A phenylalanine sits on a helix of the target, a putative lipoprotein from Vulgatibacter, amid leucines and valines that form a greasy patch with polar edges. What should a binder lay against it? Our candidate is a helical minibinder of 89 residues. Every structure and change in binding described here is computed, and none is measured.

Target sequence: MRDDDPGGAKRVEEGIRFVDRELGFEIQRPAGSEWSFAHGHEAPGGIQVPVIVSHAATGAQVVVQVAPQVAPAQEFAERLAVGLRTKQGFTTTVPEATANGSNFLFSLGDQIHGRVAVIASDDRLYVLLGTWPASAPSNVARDVDAIMRSLRTAVITEATR

Starting binder: MSKKKLEELEKEVDLLILEEEKKAKKNGDDSEITILMLQNLRIILMILKAFYDFSDDDDDEDYAEDYYNFFRYLLKQLQKKNKIEFILD

This is the structural model for those sequences.
């Protein structure tokens, strides 16, 4: 898979890296063939899902959603955690603040575990949803965490454009 | 009004999850990945709803149709990759 237009492509896969120059971020997957990128589509109203990182064997995923910053990251995460807890079977941890965001863990019964990370950068919110089945091997959960932590905003290569 | 379409989509996903859970009882683990994908879509809709709730103004306009089309696209991608038939059609 190769980018034939070196100066023009907005979304590019470079090995284990996915880069979205318009939305200003990159994210990585583990090496090998177990994880893959699925390119998303634009959603209207400024909310987009540029990429889903998928583990086909288990159904584990990391979904990236990007929208204008409508709230501080901690406040957004707190509202989302409250919303999840209104649904039968969901439990969450208390969202924990980070340098530029907030994150929390959740579970749906004994079936599904997940993490939400909300990152604020350049007047955008990047909302990452990582999920994996409770039955998945522990390395899959670690991979989800690593993928989510690989998110980088304000992609440095944008400086030449 | 646009929030009404989003709520309709949430109900559709809830129904699909119920149907897939019934299949899982009959067939064992075959449905686990599909149920996970449907729960992801449900949570994606909740995240979109949260963006909507924090925004003051675009609550009933053109978002409903575009959200519907985008959501159907995601469901069709899930169906294509996992060979699952959805009630969207």
């Amino acid at each position: 898979m190769r980018d034939d237009d070196p100066g023009g492509a907005k979304r590019v896969e470079e090995g284990i890296r996915f880069v979205d120059r318009e939305l200003g971020f990159e994210i990585q997957r583990p090496a090998g063939s177990e994880w893959s990128f699925a390119h998303g589509h634009e959603a209207p109203g400024g909310i987009q899902v540029p990429v889903i990182v998928s583990h086909a064997a288990t159904g584990a995923q990391v979904v990236v959603q990007v929208a204008p910053q409508v709230a501080p990251a901690q406040e957004f995460a707190e509202r989302l955690a409250v919303g999840l807890r209104t649904k039968q079977g969901f439990t969450t941890t208390v969202p924990e603040a980070t340098a530029n965001g907030s994150n929390f863990l959740f579970s749906l019964g004994d079936q599904i575990h997940g993490r939400v990370a909300v990152i604020a950068s350049d007047d955008r919110l990047y909302v990452l949803l990582g999920t994996w089945p409770a039955s998945a091997p522990s390395n899959v959960a670690r991979d989800v965490d690593a993928i989510m932590r690989s998110l980088r905003t304000a992609v440095i290569t944008e400086a030449t454009r | 009004m646009s929030k009404k379409k989003l709520e309709e989509l949430e109900k559709e996903v809830d129904l699909l999850i119920l149907e897939e859970e019934k299949k899982a009882k009959k067939n064992g683990d075959d449905s686990e990945i599909t149920i996970l994908m449907l729960q992801n879509l449900r949570i994606i809709l909740m995240i979109l709803k949260a963006f909507y709730d924090f925004s003051d103004d675009d609550d009933d306009e053109d978002y409903a149709e575009d959200y519907y089309n985008f959501f159907r696209y995601l469901l069709k991608q899930l169906q294509k990759k996992n060979k699952i038939e959805f009630i969207l059609d």

That phenylalanine is target Phe76. The binder's second helix lies across it, with the third alongside. Edits always refer to the binder and are made to the running best, initially the starting design. They carry forward only when the prediction improves.

## Design 1: Positions 40, 43 and 73

Problem: Binder Asn40 hydrogen-bonds to target Gln61 and Thr131, binder Ile43 nestles among target Leu84, Phe90, Phe106 and Leu129, and binder Tyr73 hydrogen-bonds to target His41. Do Asn40→Tyr, Ile43→Leu and Tyr73→Phe improve binding?

Solution: No, predicted binding is far worse, and no reliable placement emerges. Tyrosine may crowd the polar site, leucine changes the branching, and phenylalanine lacks a hydroxyl. Any of these could contribute.

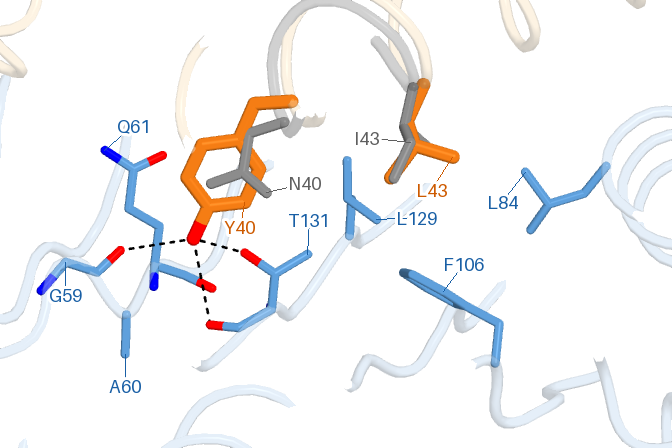
Asn40→Tyr and Ile43→Leu near target Gln61, Phe106 and Thr131, with old side chains gray, new ones orange and target residues blue. Throughout, dashed lines are the polar contacts of just the one model drawn; the text follows the consensus of the predictions, so the two can differ.

## Design 2: Three aromatic rings

Problem: Binder Phe51 touches target Ile47, Ala67, Val70, Phe76, Leu125 and Val127. Binder Tyr52 has no regular partner, and binder Phe70 meets target His41 and Val49. How do Phe51→His, Tyr52→Phe and Phe70→Tyr affect the bound state?

Solution: Its computed stability is about the same. Binder His51 loses target Leu125 and Val127, but binder Phe52 reaches target Ile47 and binder Tyr70 hydrogen-bonds to the backbone of target His41. Gains may offset losses.

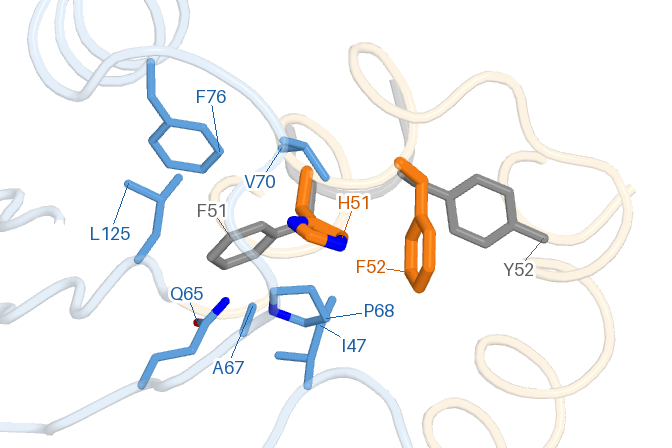
Phe51→His and Tyr52→Phe beside target Ile47, Val70 and Phe76.

## Design 3: Along the second helix

Problem: Binder Met37 rests against target Gly59 and Gln61, while binder Phe54 covers target Val70, Ala71, Glu75, Phe76 and Arg79. Do Met37→Thr and Phe54→Arg undermine the running best?

Solution: Yes, severely, in the prediction. The binder finds no dependable position. Arginine plausibly suffers on a greasy patch beside target Arg79, though threonine may share the blame.

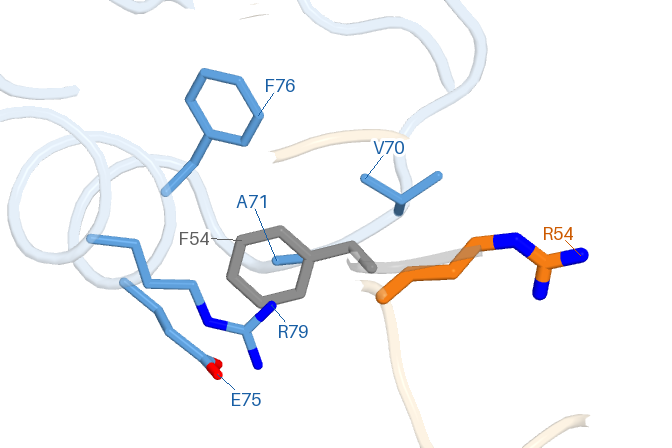
Phe54→Arg with target Val70, Glu75, Phe76 and Arg79.

## Design 4: Around target Phe76

Problem: Binder Ile47 sits against target Gln65, Phe76, Leu80, Val127 and Leu129. Binder Ala50 and Phe54 also touch target Phe76. Do Ile47→Glu, Ala50→Ile and Phe54→Val reduce affinity?

Solution: Yes, predicted affinity falls. Binder Glu47 hydrogen-bonds to target Gln65 but loses target Phe76, Val127 and Leu129. Binder Ile50 adds target Arg79 and Leu80, while binder Val54 covers less. Burying a carboxylate probably costs more than its hydrogen bond repays.

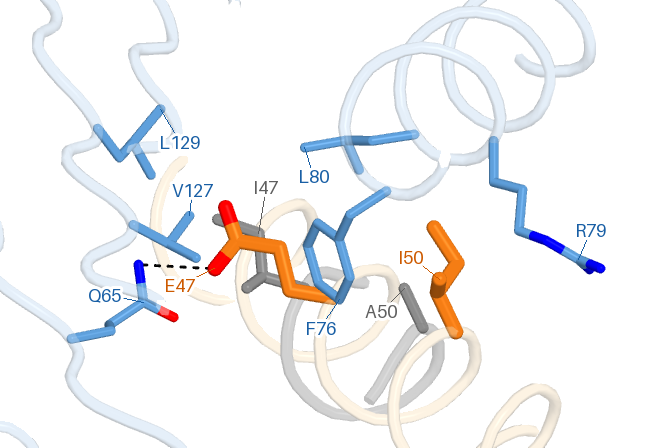
Ile47→Glu and Ala50→Ile among target Gln65, Phe76 and Leu80.

## Design 5: Positions 32, 54 and 67

Problem: Binder Glu32 hydrogen-bonds to target Ser135, binder Phe54 lies over target Phe76, and binder Tyr67 leans on target Ile47. Do Glu32→Leu, Phe54→Trp and Tyr67→Leu make it bind better?

Solution: No, it is predicted to bind worse. Binder Leu32 only grazes target Gln111, binder Leu67 has no lasting contact, and tryptophan reaches the same partners as phenylalanine. The larger ring apparently cannot cover the losses.

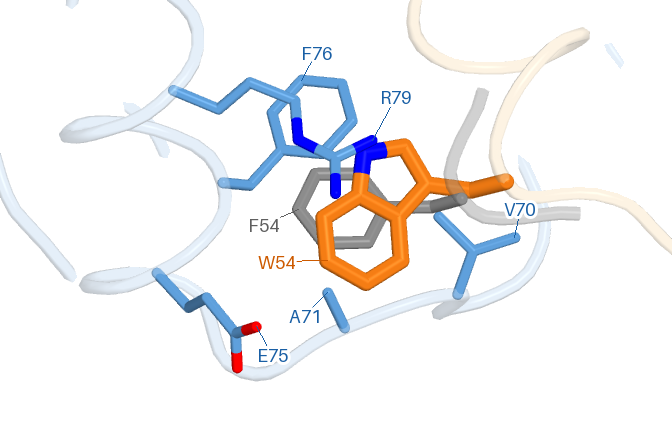
Phe54→Trp against target Val70, Phe76 and Arg79.

## Design 6: Smaller side chains

Problem: Binder Ile43 occupies the pocket by target Phe90 and Phe106, and binder Leu48 touches target Ile47. What do Ile43→Val and Leu48→Gly do to the bound state?

Solution: Its modelled stability is essentially unaltered. Valine retains isoleucine's partners, perhaps because both branch at the beta carbon. Binder Gly48 merely brushes target Ile47 and Gln65, suggesting that the leucine is dispensable.

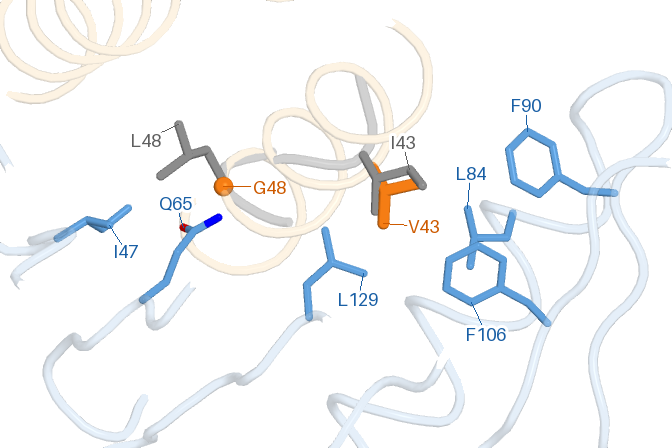
Ile43→Val and Leu48→Gly with target Ile47, Gln65, Phe90 and Phe106.

## Design 7: The start of the second helix

Problem: Binder Glu32 bonds to target Ser135, binder Leu36 contacts target Gly59, Ile112 and Pro133, and binder Met37 meets target Gly59 and Gln61. Do Glu32→Arg, Leu36→Met and Met37→Glu undermine the running best?

Solution: No, the design keeps pace in the prediction. The serine bond disappears and binder Glu37 only skims target Gln61, but binder Met36 adds target Thr131 and Trp132. That extra packing may compensate.

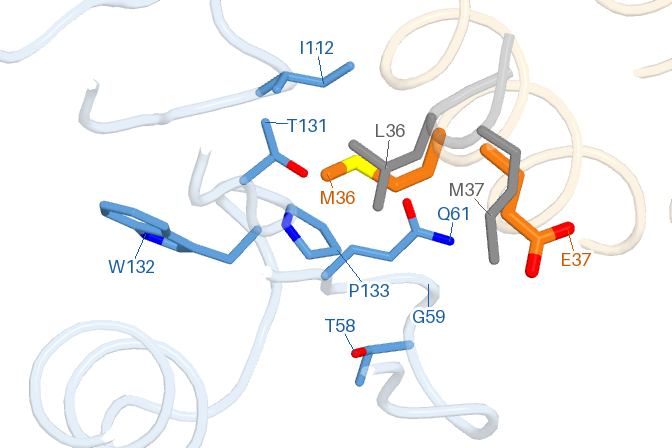
Leu36→Met and Met37→Glu near target Gln61, Ile112 and Trp132.

## Design 8: An edit on each helix

Problem: Binder Asp14, on the first helix, has no regular partner. Binder Phe54 covers the patch around target Phe76, and binder Phe70 meets target His41 and Val49. Do Asp14→Glu, Phe54→Met and Phe70→Tyr improve binding?

Solution: Yes, predicted binding goes up, and this becomes the running best. Binder Glu14 and Glu10 both form salt bridges with target Lys87. Methionine preserves the contacts at 54, and binder Tyr70 touches target Val49. Glutamate's longer reach is a likely contributor, though no edit is isolated.

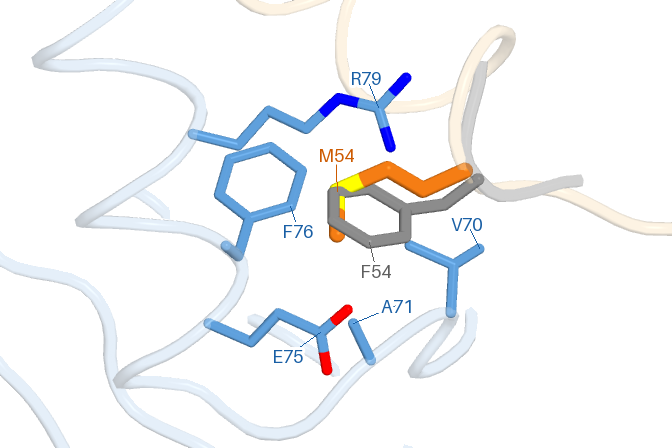
Phe54→Met beside target Val70, Ala71, Phe76 and Arg79.

## Design 9: Positions 42, 43 and 73

Problem: Binder Arg42 lightly contacts target Lys87, Phe90 and Leu108. Binder Ile43 presses against target Phe90, Phe106 and Leu129, and binder Tyr73 against target His41. How would you characterise the impact of Arg42→Tyr, Ile43→Ala and Tyr73→Phe?

Solution: The modelled bound state is greatly destabilised, with no trustworthy arrangement. Alanine probably leaves the pocket underfilled, although the other edits may also matter.

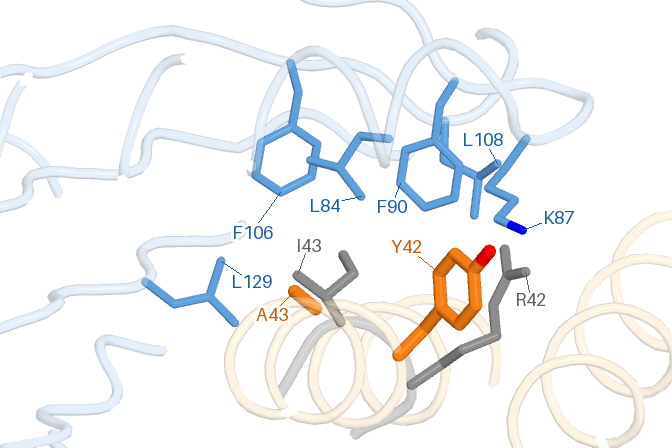
Ile43→Ala and Arg42→Tyr with target Lys87, Phe90 and Phe106.

## Design 10: Positions 10 and 40

Problem: Binder Glu10 pairs with target Lys87, and binder Asn40 hydrogen-bonds to target Gln61 and Thr131. Do Glu10→Ile and Asn40→Thr undermine the running best?

Solution: No, they are predicted to build on it, and both carry forward. Binder Ile10 loses the salt bridge, binder Thr40 keeps only target Thr131, and binder Arg42 sits near the like charge of target Lys87. Binder Tyr63 gains target Pro44, but the contacts do not readily explain the improvement.

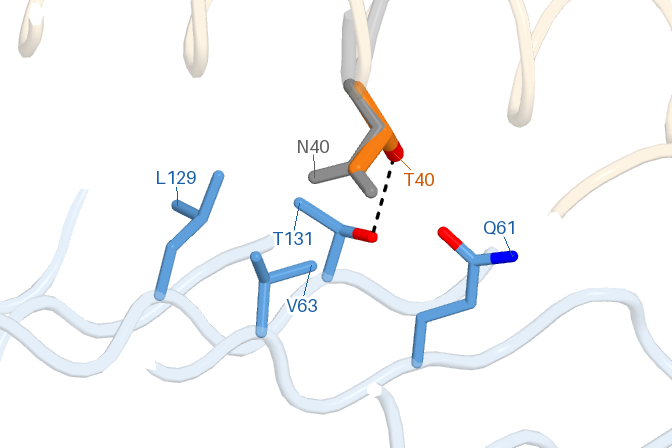
Asn40→Thr near target Gln61, Val63 and Thr131.

## Design 11: Neighbours 50 and 51

Problem: Binder Ala50 touches target Phe76, while binder Phe51 contacts target Ile47, Ala67, Phe76, Leu125 and Val127. Do Ala50→Glu and Phe51→His reduce affinity?

Solution: Yes, computed affinity drops. The binder docks differently, its Glu50 hydrogen-bonding to target Gln61 and its His51 meeting target Ile112. Two adjacent polar residues may be too much for the original greasy patch.

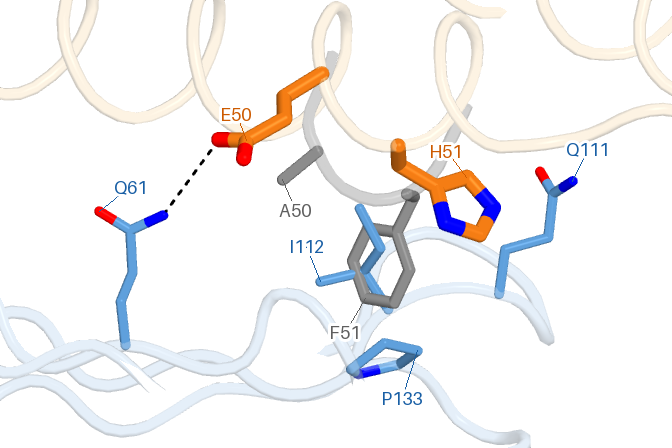
Ala50→Glu and Phe51→His near target Gln61 and Ile112, with the old binder laid onto the new pose.

## Design 12: Successive helical turns

Problem: Binder Leu36 lies against target Gly59, Ile112, Trp132 and Pro133, binder Thr40 bonds to target Thr131, and binder Ile43 fills the pocket at target Phe106. Do Leu36→Ser, Thr40→Ser and Ile43→Arg strengthen binding?

Solution: No, expected binding is far weaker, and the placement is uncertain. The serines remove nonpolar surface and arginine brings charge to a hydrophobic pocket, both plausible penalties.

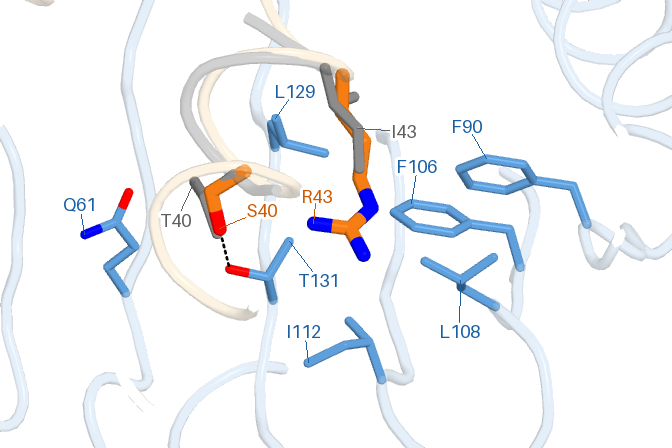
Ile43→Arg and Thr40→Ser among target Phe90, Phe106 and Thr131.

## Design 13: Positions 50 and 52

Problem: Binder Ala50 contacts target Phe76, and binder Tyr52 lacks a consistent partner. How do Ala50→Glu and Tyr52→Phe affect the bound state?

Solution: Its predicted stability hardly changes. Binder Glu50 lies along target Phe76 and Leu80 and forms a salt bridge with target Arg79. Binder Phe52 gains target Ile47, while binder Tyr63 loses target Pro44. The bridge may only repay the cost of stripping water from the charges.

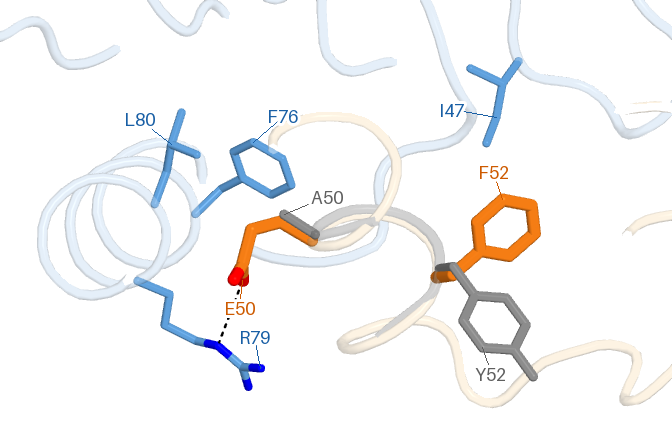
Ala50→Glu and Tyr52→Phe with target Ile47, Phe76 and Arg79.

## Design 14: The third helix

Problem: Binder Tyr67 and Leu74 now only graze target Ile47 and Ile52, respectively. Do Tyr67→Phe and Leu74→Tyr undermine the running best?

Solution: No, predicted binding keeps pace. Binder Phe67 settles against target Val49, and binder Tyr74 brushes target Ile52 and Gln61. These look like even trades at the edge of the interface.

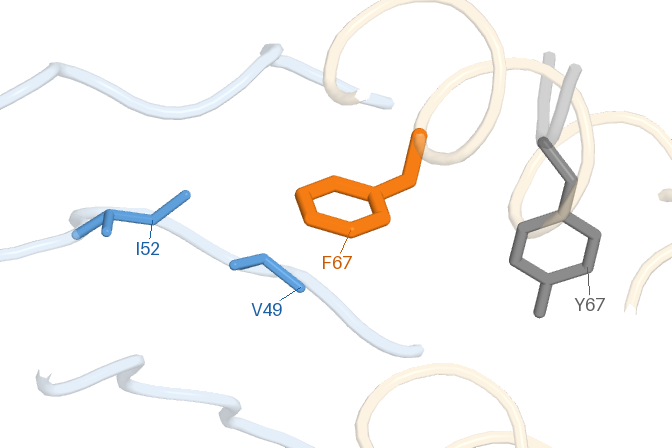
Tyr67→Phe near target Val49 and Ile52, with the old binder laid onto the new pose.

## Design 15: Positions 7, 48 and 51

Problem: Binder Glu7 has no regular partner, binder Leu48 touches target Ile47, and binder Phe51 reaches from target Phe76 to target Leu125 and Val127. Do Glu7→Lys, Leu48→Gly and Phe51→His reduce affinity?

Solution: No, they raise predicted affinity, giving a new running best. Binder His51 contacts target Ile47, Pro68, Val70 and Phe76, while binder Gly48 makes only faint contact and binder Lys7 none that lasts. Binder Tyr67 gains a hydrogen bond to target Gln65, and binder Ile43 regains target Leu84. Neither Gly48 nor His51 brought a gain in earlier combinations, so together they may let the binder settle closer, though the lysine could contribute.

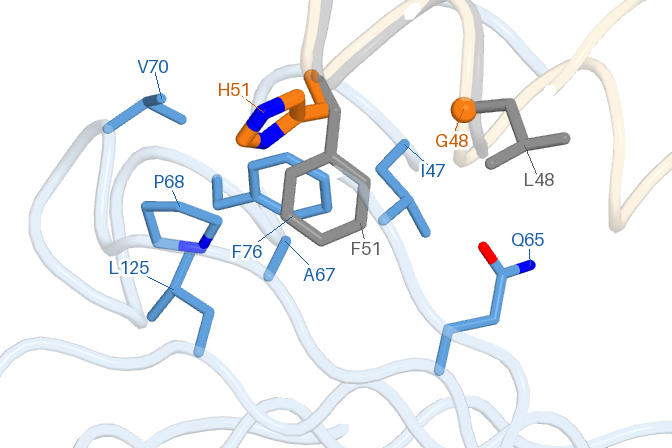
Phe51→His and Leu48→Gly beside target Ile47, Gln65, Pro68 and Phe76.

## Design 16: Positions 48, 50 and 71

Problem: Binder Gly48 skims target Ile47 and Gln65, binder Ala50 touches target Phe76, and binder Phe71 grazes target Val49. Do Gly48→Glu, Ala50→Asp and Phe71→Leu improve binding?

Solution: No, computed binding is far worse, with no credible docking. Glutamate may crowd a close approach, and aspartate may hold its charge too near the greasy surface.

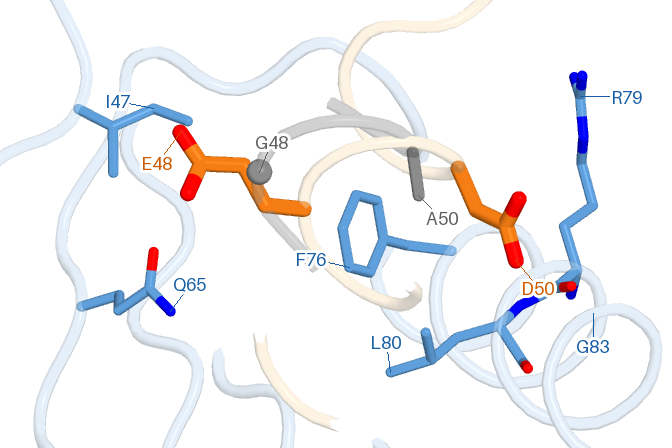
Gly48→Glu and Ala50→Asp near target Ile47, Gln65 and Phe76, with the variant laid onto the earlier pose.

## Design 17: Three polar contacts

Problem: Binder Glu14 pairs with target Lys87, binder Glu32 bonds to target Ser135, and binder Tyr67 engages target Ile47 and Gln65. What do Glu14→Lys, Glu32→Asn and Tyr67→Phe do to the bound state?

Solution: They are predicted to destabilise it. The binder sits differently, with its Lys14 near target Pro44, its Asn32 on target Val70 and its Phe67 on target Phe90 and Leu108. Reversing a charge and removing a hydroxyl may erase interactions that orient it.

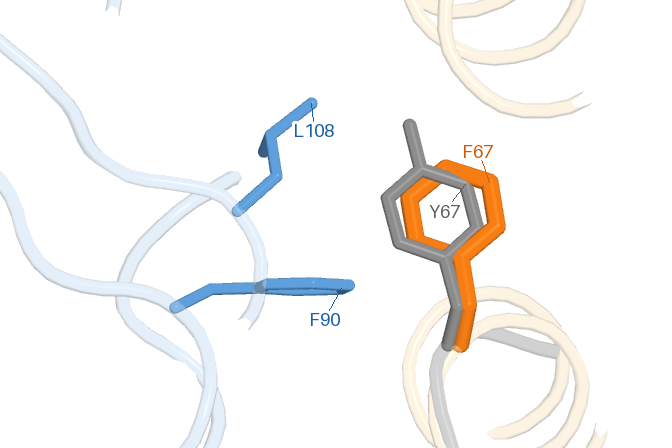
Tyr67→Phe near target Phe90 and Leu108, with the old binder laid onto the new pose.

## Design 18: Positions 42 and 87

Problem: Binder Arg42 lies against target Lys87 despite their like charges. Binder Ile87, in the tail loop, touches target Ala38 and Ile52. Do Arg42→Ile and Ile87→Lys undermine the running best?

Solution: Yes, predicted binding suffers greatly. Neither new residue holds a contact, and the binder shifts, losing its contacts from positions 32, 33 and 36 to target Ser135, Thr58 and Gly59. Losing the tail's hydrophobic anchor or arginine's packing may outweigh any relief of repulsion.

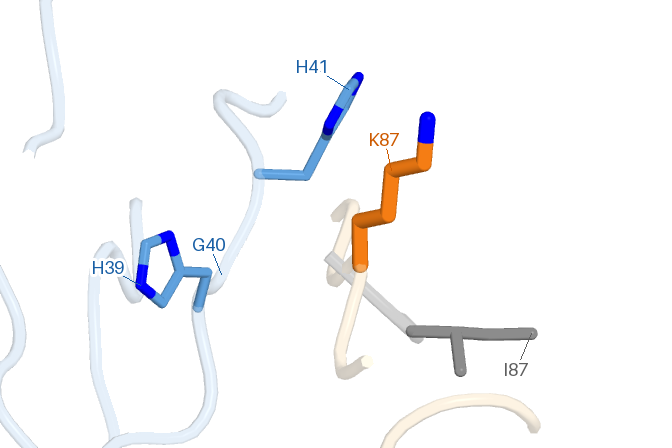
Ile87→Lys near target His39, Gly40 and His41, with the old binder laid onto the new pose.

## What does this target want?

Design 15 is the overall best, with a confidently modelled interface and far better predicted binding than the start. It carries Glu7→Lys, Glu10→Ile, Asp14→Glu, Asn40→Thr, Leu48→Gly, Phe51→His, Phe54→Met and Phe70→Tyr.

Final binder: MSKKKLKELIKEVELLILEEEKKAKKNGDDSEITILMLQTLRIILMIGKAHYDMSDDDDDEDYAEDYYNYFRYLLKQLQKKNKIEFILD

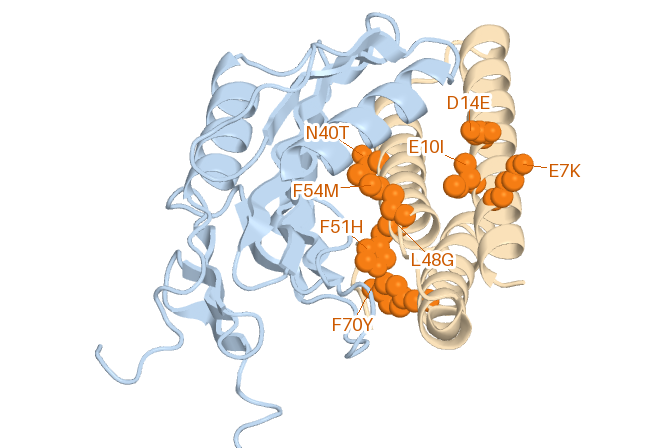
The final complex, with the target pale blue, the binder pale orange and side chains that differ from the start as orange spheres.

The predictions favor a hydrophobic stripe along the binder's second helix: Leu36, a beta-branched residue at 43, Met46, Ile47 and a flexible Met54. Within that face of the binder, they favor Thr40 bonding to target Thr131, and Gly48 combined with His51 beside a small Ala50. Around it, they favor binder Glu14 opposite target Lys87, binder Tyr67 bonding to target Gln65, and a nonpolar binder residue at 87 against target Ala38 and Ile52.

They disfavor designs with charge at binder positions 43, 47, 48, 54 or 87, alanine at 43, a bulky ring at 40, or an acid at 50 next to His51. Because the edits come in groups, each of these preferences remains an inference.